Side-chain changes in an antibody Fv modelled against a Bartonella DUF4926 protein

A glutamate, set on a strand near a phenylalanine, marked the site where both antibody chains met their target, a DUF4926 domain-containing protein from an unclassified Bartonella. Nothing here was measured: the structures were predicted, and each change was judged by a model's assessment of the interface.

Target sequence, possibly a single domain: MKYKLFDIVVVLEDLETENLQKGERGTIIEIFSNPCIAYEVEFIDDRGVTFKQIPLLPTQISPWSSD

Starting Fv, numbered sequentially along each chain: VH: EVQLVESGGGLVQPGGSLRLSCAASGYSITNSWTNWVRQAPGKGLEWVGRIYPKFAITQYSGKFKGRFTISADTSKNTAYLQMNSLRAEDTAVYYCARSPYYYGTFADVWGQGTLVTVSS VL: DIQMTQSPSSLSASVGDRVTITCRSSQSISDSNGNNFLEWYQQKPGKAPKLLIYKASYLQSGVPSRFSGSGSGTDFTLTISSLQPEDFATYYCFQNFQGSRTFGQGTKVEIK

Predicted starting complex, target first:
């Protein structure tokens, strides 16, 4: 299993169609398994308000690390 | 102009099948959730399910799982609701509605609806 | 699933009145950041629903400013500050929290 609910992840590459930039940090809020594993990722602004919420594949994200 | 147009409704006998279409214009359905919502005559709104065509992800209300199937053909910019084993209680106006990816809102654009009547 | 209960089921009011409709969820639909996954829809007879309010309090583009939303957790309110003849409709609340999706039963607003 790559990720679990409420994991914080980072977008690996710009997604032009979705207007989402590499390095954006989001939270996994739903997990899909059919037909393949995908994650609903919520992106919030600095006020905590959702500005984007979309499915992403495991290959489009990486773990966010404070280390 | 962003529009959704449902079609394929009509009269069908119990136990029968029907496929509804949701044709989108003014945007691509590929990168958006498309929802199906129904409303029985004189009743409230009920979410049926949705599809995200880019990854072919579908979700269904548990009430309809197994009898209804949602699919999409991105080359035609159209989503579909396949309804099988229809019952009288499936009589409703069926709407499709778009969930935009940029506000987390459920449905910013709706079609006009198509009536399905299940009757002998 | 999360149940959404609206109150009242129907009401009659005069043009210019302040109208308040409430919606209660069976469990909290707020996240730890204070986001409320609550929307309000207006539906006129024979027409598709129309989004009025999202995230409990944000006005959708093109919606008149007499509409407002408030609340958090389990209790939410739609207010029409000065009712107009075109506001005759049924209003639905809707939650979209963590993979659950349910509408309230609706509130019918009739104008005297």
């Amino acid at each position: 299993m790559k990720y679990k609910l409420f994991d914080i992840v980072v977008v690996l590459e710009d997604l032009e169609t979705e207007n989402l930039q590499k390095g954006e940090r989001g939270t996994i809020i739903e997990i899909f398994s059919n037909p393949c594993i995908a994650y609903e990722v919520e992106f919030i602004d600095d006020r905590g308000v959702t500005f984007k919420q979309i499915p992403l594949l495991p290959t489009q994200i990486s773990p966010w690390s404070s280390d | 102009e962003v529009q959704l147009v449902e079609s394929g409704g009509g009269l069908v006998q119990p136990g029968g099948s029907l496929r509804l279409s949701c044709a989108a214009s003014g945007y691509s359905i590929t990168n958006s959730w498309t929802n199906w919502v129904r409303q029985a005559p004189g009743k409230g709104l009920e979410w049926v399910g949705r599809i995200y065509p880019k990854f072919a992800i579908t979700q269904y209300s548990g009430k309809f799982k197994g009898r209804f199937t949602i699919s999409a053909d991105t080359s035609k910019n159209t989503a579909y609701l396949q309804m099988n084993s229809l019952r009288a209680e499936d009589t409703a106006v069926y709407y499709c509605a778009r969930s935009p990816y940029y506000y987390g809102t459920f449905a910013d654009v709706w079609g006009q609806g198509t009536l399905v009547t299940v009757s002998s | 699933d999360i149940q959404m209960t609206q109150s009242p089921s129907s009401l009659s009011a005069s043009v210019g009145d302040r109208v308040t409709i409430t919606c209660r969820s069976s469990q909290s639909i707020s996240d730890s950041n204070g986001n409320n996954f609550l929307e309000w829809y207006q539906q006129k007879p024979g027409k598709a629903p129309k989004l009025l309010i999202y995230k409990a309090s944000y006005l959708q583009s093109g919606v008149p400013s007499r509409f407002s939303g408030s609340g958090s957790g389990t209790d939410f309110t739609l207010t029409i500050s000065s009712l107009q003849p075109e506001d005759f409709a049924t209003y639905y609340c809707f939650q979209n929290f963590q993979g659950s999706r349910t509408f309230g039963q609706g509130t019918k607003v009739e104008i005297k």

That glutamate, Glu30, formed salt bridges with heavy-chain Arg50 and light-chain Arg101. Heavy-chain Trp33, Tyr52, Phe55 and Ile57 covered the target's Phe32, Pro55 and Leu57, while light-chain Asp31 lay near the like charge of target Glu42. Each round was built on and compared with the best design so far, called the parent.

Round 1 put histidine in place of both heavy-chain Tyr103, which grazed target Thr50 and Phe51, and light-chain Phe37, which grazed target Glu42 and Gln53. The calculation favored the pair, and it became the parent. His103 kept a faint contact with Thr50, and His37 with Glu42. A smaller, more polar ring may suit the acidic Glu42, though such marginal contacts explained little.

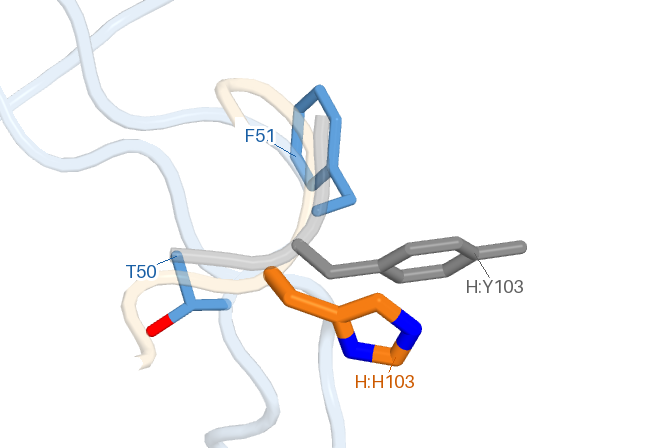
Histidine (orange) in place of heavy-chain Tyr103 (gray), with target Thr50 and Phe51 (blue). Each close-up shows one of several predicted models, with close polar atoms joined by dashes; the text counts only contacts that most of the models share.

Round 2 tried arginine in place of heavy-chain Trp33, which lay against target Phe32 and Pro55 and hydrogen-bonded to Glu40, and tyrosine in place of heavy-chain Lys54, the salt-bridge partner of target Glu18. Predicted binding was far weaker. The model could no longer place the antibody reliably; losing the aromatic packing, the charge pair or both could have been responsible.

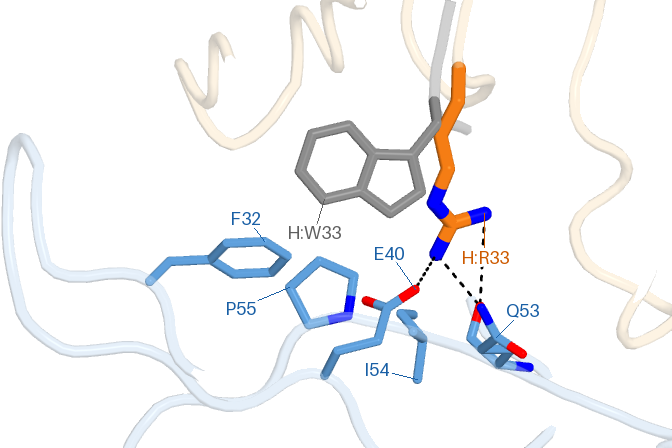
Arginine in place of heavy-chain Trp33, with target Phe32, Glu40 and Pro55.

In round 3, asparagine stood in place of heavy-chain Gly104, which skimmed target Thr50 and Gln53, and aspartate in place of light-chain Asn35, loosely touching target Glu42, Ile44 and Gly48. This design was less likely to bind, by the model. Asn104 hydrogen-bonded to Glu42 and pressed against Thr50 and Gln53, but Asp35 brought negative charge close to Glu42, and heavy-chain Tyr101 lost its packing on target Ile54. Repulsion or loop crowding may have outweighed the new contacts.

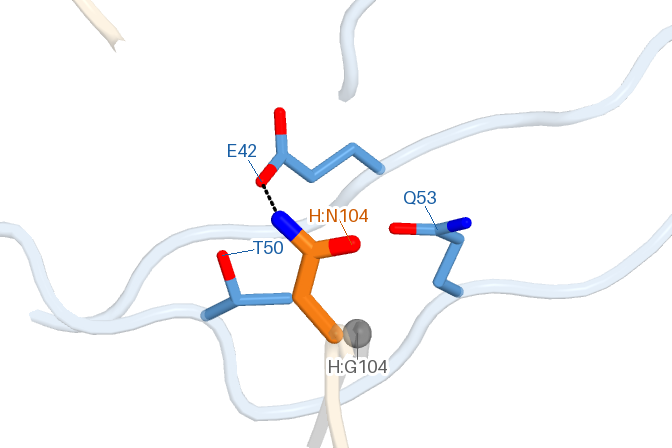
Asparagine in place of heavy-chain Gly104, with target Glu42, Thr50 and Gln53.

Round 4 paired threonine in place of the same Gly104 with lysine in place of heavy-chain Gln59, which hydrogen-bonded to target Glu30 and rested on Phe32. The combination was disfavored by the calculation. Lys59 bridged to Glu30 and stayed on Phe32, and Thr104 met target Thr50. Heavy-chain Ile57 and Thr58 gained contacts, but heavy-chain Phe55 left target Pro55 and light-chain Lys55 lost its salt bridge to target Glu42, suggesting a shifted fit.

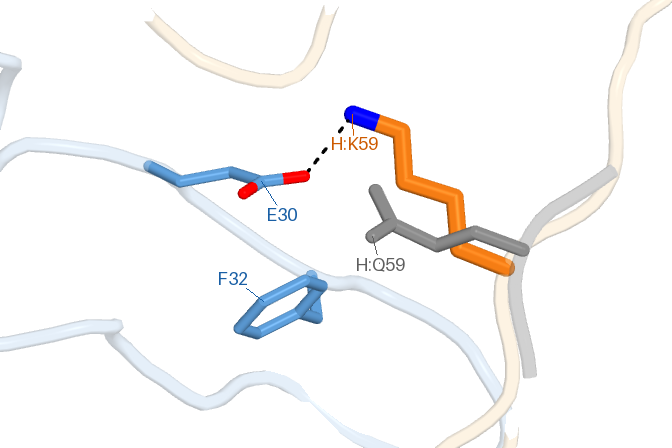
Lysine in place of heavy-chain Gln59, with target Glu30 and Phe32.

Serine was tested in round 5 in place of heavy-chain Ala56, at the edge of target Pro35, and heavy-chain Tyr102, which brushed target Thr50, Phe51 and Lys52. Predicted binding hardly moved, and the parent was kept. The serines made similarly faint contacts, minus Lys52, so the tyrosine ring probably contributed little.

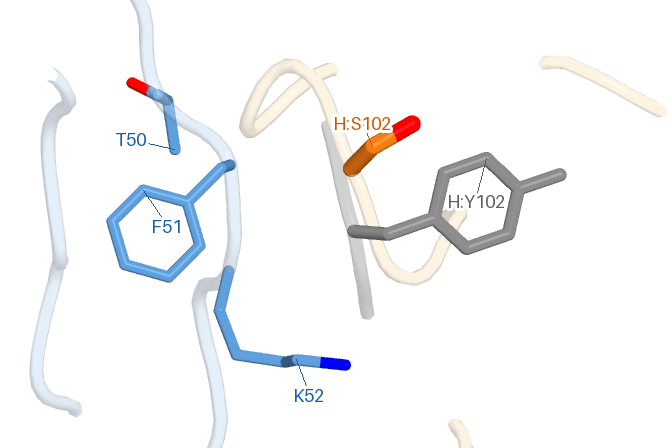
Serine in place of heavy-chain Tyr102, with target Thr50, Phe51 and Lys52.

Round 6 placed leucine in place of heavy-chain Tyr52, which sat on target Pro55, and glutamate in place of heavy-chain Gly104, beside target Thr50 and Gln53. The calculation strongly disfavored the result, and no dependable arrangement emerged. Leucine lacks the flat face that suits a proline ring, and glutamate added bulk and charge near an acidic surface; either might have been the cause.

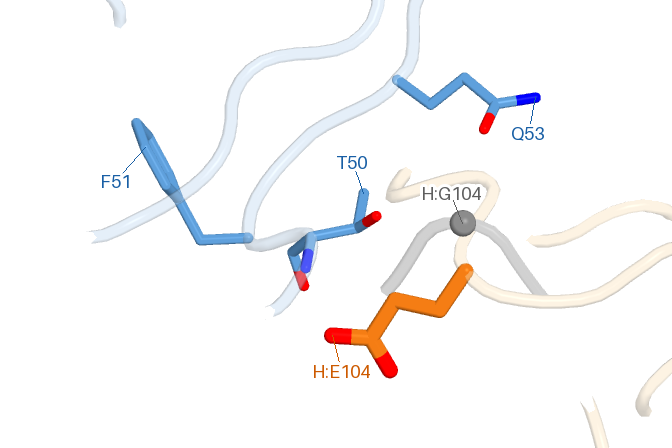
Glutamate in place of heavy-chain Gly104, with target Thr50, Phe51 and Gln53.

Round 7 restored tyrosine in place of heavy-chain His103, just touching target Thr50, and added tyrosine in place of light-chain Gln60, which had no consistent target contact. The model rated this level with the parent, which stayed. Tyr103 made a backbone hydrogen bond with Thr50, while Tyr60 engaged nothing. This hinted that light-chain His37 had mattered more in round 1.

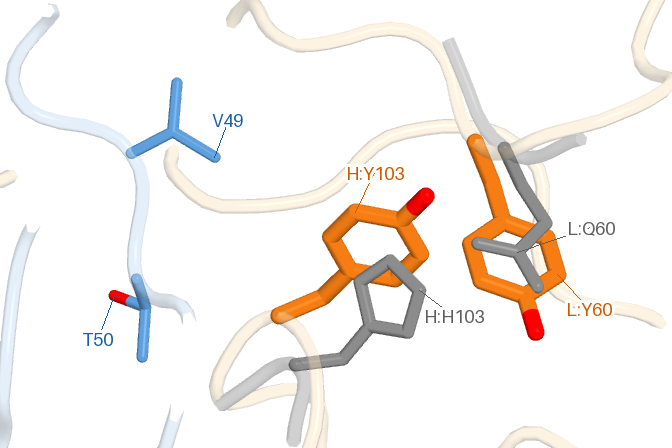
Tyrosine in place of heavy-chain His103 and light-chain Gln60, with target Val49 and Thr50.

Round 8 introduced threonine in place of light-chain Lys55, which bridged to target Glu42 and hydrogen-bonded to Thr50, and arginine in place of light-chain Tyr58, which lay on target Val49. Predicted binding was about the same, and neither swap was retained. Thr55 lost contact, while Arg58 still covered Val49 despite approaching the like charge of target Arg47. This edge appeared tolerant.

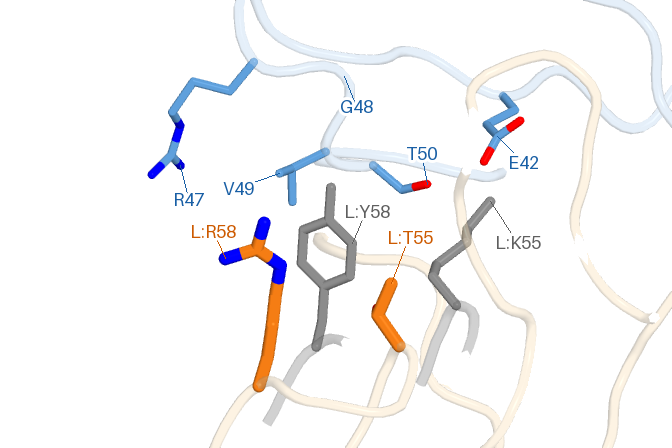
Threonine and arginine in place of light-chain Lys55 and Tyr58, with target Glu42, Arg47, Val49 and Thr50.

The swap in round 9 was tryptophan in place of heavy-chain Tyr101, which leaned on target Ile54 and hydrogen-bonded backbone to backbone with Gln53. The calculation showed no preference, so tyrosine remained. Tryptophan packed against target Lys52 instead and preserved the backbone bond, which needs no particular side chain.

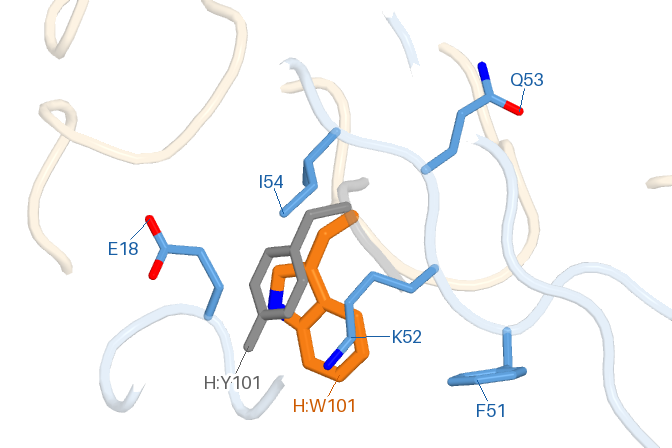
Tryptophan in place of heavy-chain Tyr101, with target Lys52, Gln53 and Ile54.

Round 10 combined serine in place of light-chain Tyr54, a framework residue without a lasting target contact, and lysine in place of light-chain Arg101, the partner of target Glu30. The design was about as likely to bind, by the model, and was set aside. Ser54 stayed clear and Lys101 kept the salt bridge, suggesting that either positive side chain would serve.

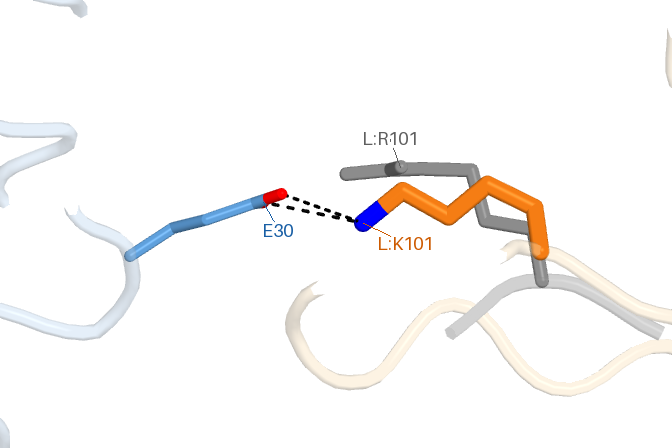
Lysine in place of light-chain Arg101, with target Glu30.

Round 11 brought aspartate in place of heavy-chain Ser32, which did not steadily touch the target, and threonine in place of heavy-chain Tyr101, still against target Gln53 and Ile54. Predicted binding was stronger, and both swaps were carried forward. Thr101 kept the backbone bond and the packing, and Asp32 made no stable contact. Threonine's liking for extended backbones may have helped, but the contacts did not explain the gain or apportion it.

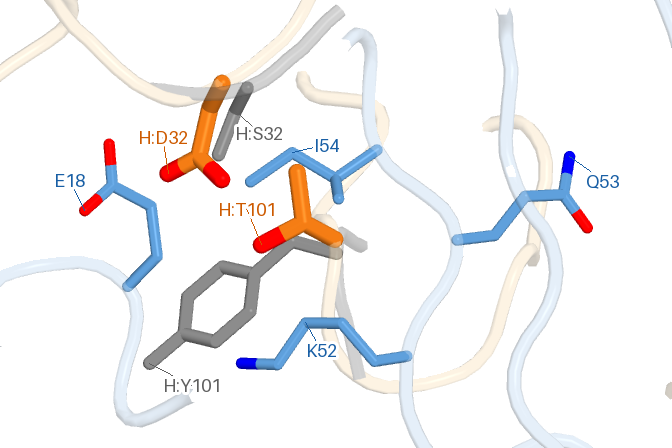
Threonine and aspartate in place of heavy-chain Tyr101 and Ser32, with target Gln53 and Ile54.

In round 12, methionine went in place of heavy-chain Phe55, which covered target Pro55 and Leu57, and valine in place of heavy-chain Ala56, which skirted target Asn34 and Pro35. The prediction was essentially unchanged, as was the parent. Met55 kept the packing and also reached target Leu56, Val56 stayed peripheral, and light-chain Asn35 lost a hydrogen bond to target Gly48. A flexible hydrophobic side chain apparently substituted for the ring.

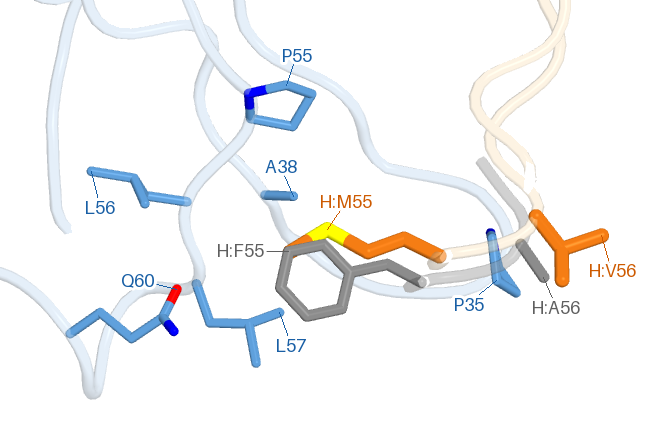
Methionine and valine in place of heavy-chain Phe55 and Ala56, with target Pro35, Pro55, Leu56 and Leu57.

Round 13 examined asparagine in place of light-chain Lys55, the salt-bridge partner of target Glu42. Predicted binding was neither stronger nor weaker, and lysine was kept. Asn55 only brushed target Val49, while light-chain Asn35 gained a hydrogen bond to target Thr50. As in round 8, the bridge seemed dispensable.

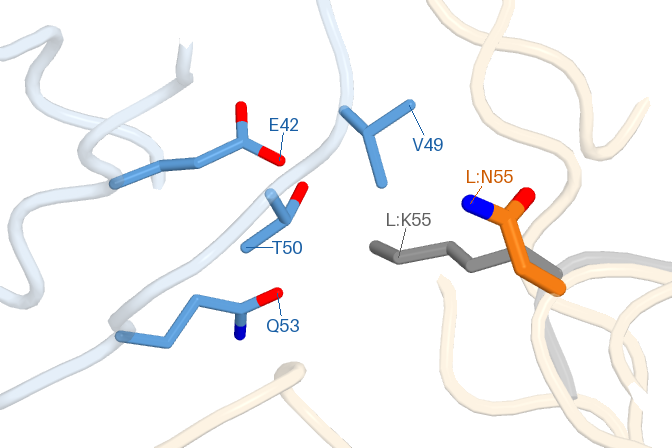
Asparagine in place of light-chain Lys55, with target Glu42, Val49 and Thr50.

Round 14 used proline in place of heavy-chain Ala56, near target Asn34 and Pro35, and lysine in place of heavy-chain Gly104, near target Thr50 and Gln53. By the model, this design was much less likely to bind. Lys104 nevertheless bridged to target Glu42, packed against Thr50 and hydrogen-bonded to Gln53. Pro56 remained peripheral, and light-chain Asn35 lost its bond to target Gly48. Proline may have strained its loop, or position 104 may need glycine's smallness and flexibility.

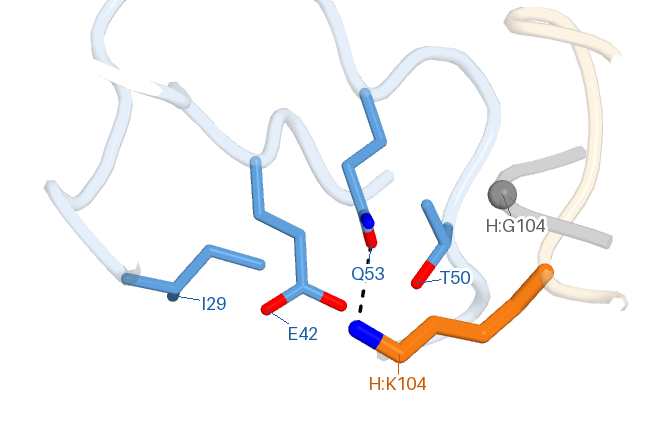
Lysine in place of heavy-chain Gly104, with target Glu42, Thr50 and Gln53.

Round 15 set isoleucine in place of light-chain Gln98, which lightly touched target Phe6 and Ile29. The swap was favored by the calculation and entered the parent. Ile98 itself only grazed target Leu5, Ile29 and Glu30. Elsewhere, light-chain Asp31 settled on Ile29, heavy-chain Ile57 reached target Ala38, and heavy-chain Thr58 formed a backbone bond with target Asn34, although light-chain Asn35 released target Gly48. A less polar residue beside this hydrophobic patch may have improved the overall seating.

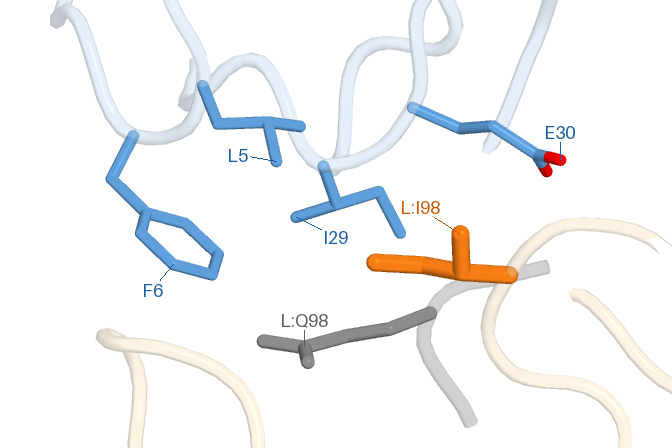
Isoleucine in place of light-chain Gln98, with target Leu5, Phe6, Ile29 and Glu30.

Round 16 put threonine in place of both light-chain Asp31, lying on target Ile29 near Glu42, and light-chain Arg101, paired with target Glu30. Predicted binding became much weaker. Thr101 lost contact and Thr31 kept only glancing ones. Light-chain Ile98 gained packing on target Leu5 and Phe6, but light-chain Ser32, Asn33 and Lys55 lost their holds on target Phe6, Thr27 and Thr50, respectively. Given that lysine was tolerated at 101, the missing charge was a plausible cause, though Asp31 may also have shaped its loop.

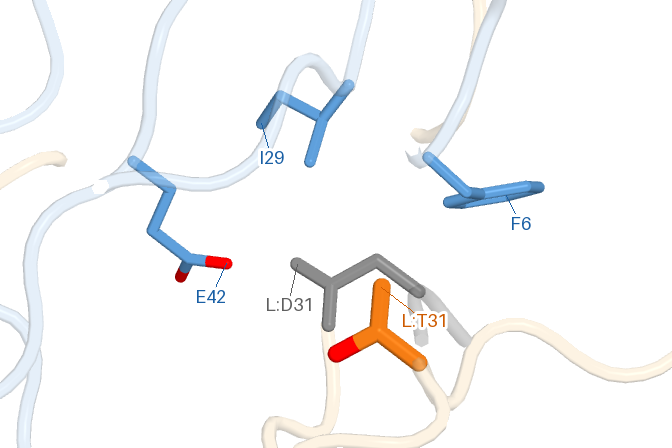
Threonine in place of light-chain Asp31, with target Phe6, Ile29 and Glu42.

Round 17 tried tyrosine in place of light-chain Ile98, bordering target Leu5, Ile29 and Glu30, and serine in place of light-chain Gly99, whose backbone hydrogen-bonded to Glu30. The calculation could not separate this design from the parent, which was retained. Tyr98 had no persistent contact, Ser99 merely grazed Glu30, and light-chain Phe97 gained packing on target Phe6. The earlier gain therefore probably did not depend on isoleucine's own contacts.

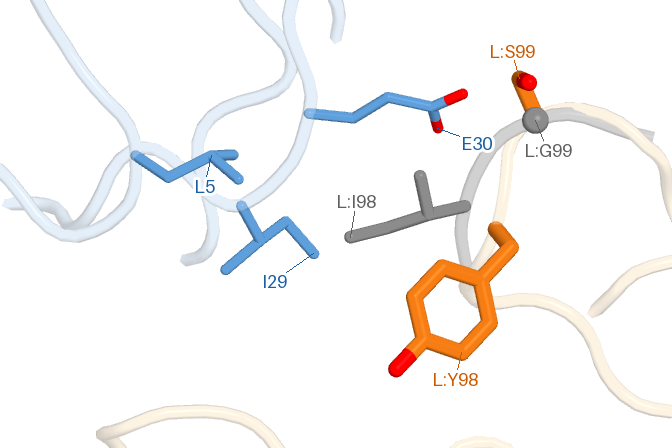
Tyrosine and serine in place of light-chain Ile98 and Gly99, with target Leu5, Ile29 and Glu30.

The best design was thus that of round 15, carrying heavy-chain Asp32, Thr101 and His103 with light-chain His37 and Ile98. Its interface was confidently modelled, and its predicted binding was far stronger than at the start.

Final Fv: VH: EVQLVESGGGLVQPGGSLRLSCAASGYSITNDWTNWVRQAPGKGLEWVGRIYPKFAITQYSGKFKGRFTISADTSKNTAYLQMNSLRAEDTAVYYCARSPTYHGTFADVWGQGTLVTVSS VL: DIQMTQSPSSLSASVGDRVTITCRSSQSISDSNGNNHLEWYQQKPGKAPKLLIYKASYLQSGVPSRFSGSGSGTDFTLTISSLQPEDFATYYCFQNFIGSRTFGQGTKVEIK

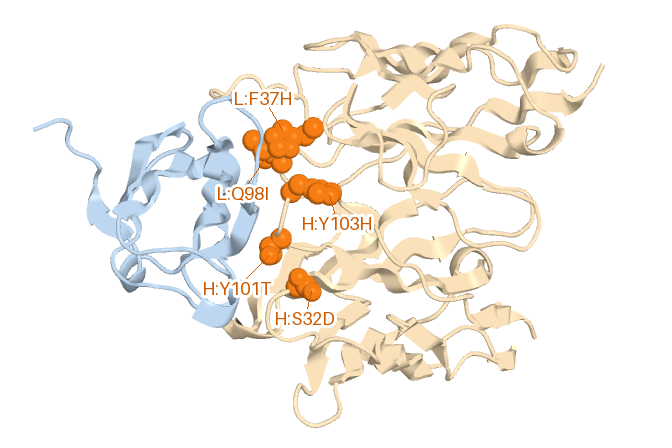
The final complex, with the target pale blue, the binder pale orange and side chains differing from the start as orange spheres.

Overall, the predictions favored hydrophobic cover for the target's Phe32, Pro55 and Leu57, supplied by heavy-chain Trp33, Tyr52, Ile57 and either phenylalanine or methionine at 55. Target Glu30 was best met by heavy-chain Arg50 and Gln59 with a positive residue at light-chain 101, and target Glu18 by heavy-chain Lys54. A backbone bond to target Gln53 needed no large ring at heavy-chain 101, and isoleucine was preferred to glutamine at light-chain 98. Around target Glu42, neutral polar groups such as light-chain Asn33 and Asn35 appeared sufficient. Although each was tested only alongside another swap, the changes the predictions argued against were losing the rings at heavy-chain 33 and 52, removing the charges at heavy-chain 54 and light-chain 101, adding an acid beside Glu42, and giving heavy-chain Gly104 a side chain, even one that made attractive new contacts.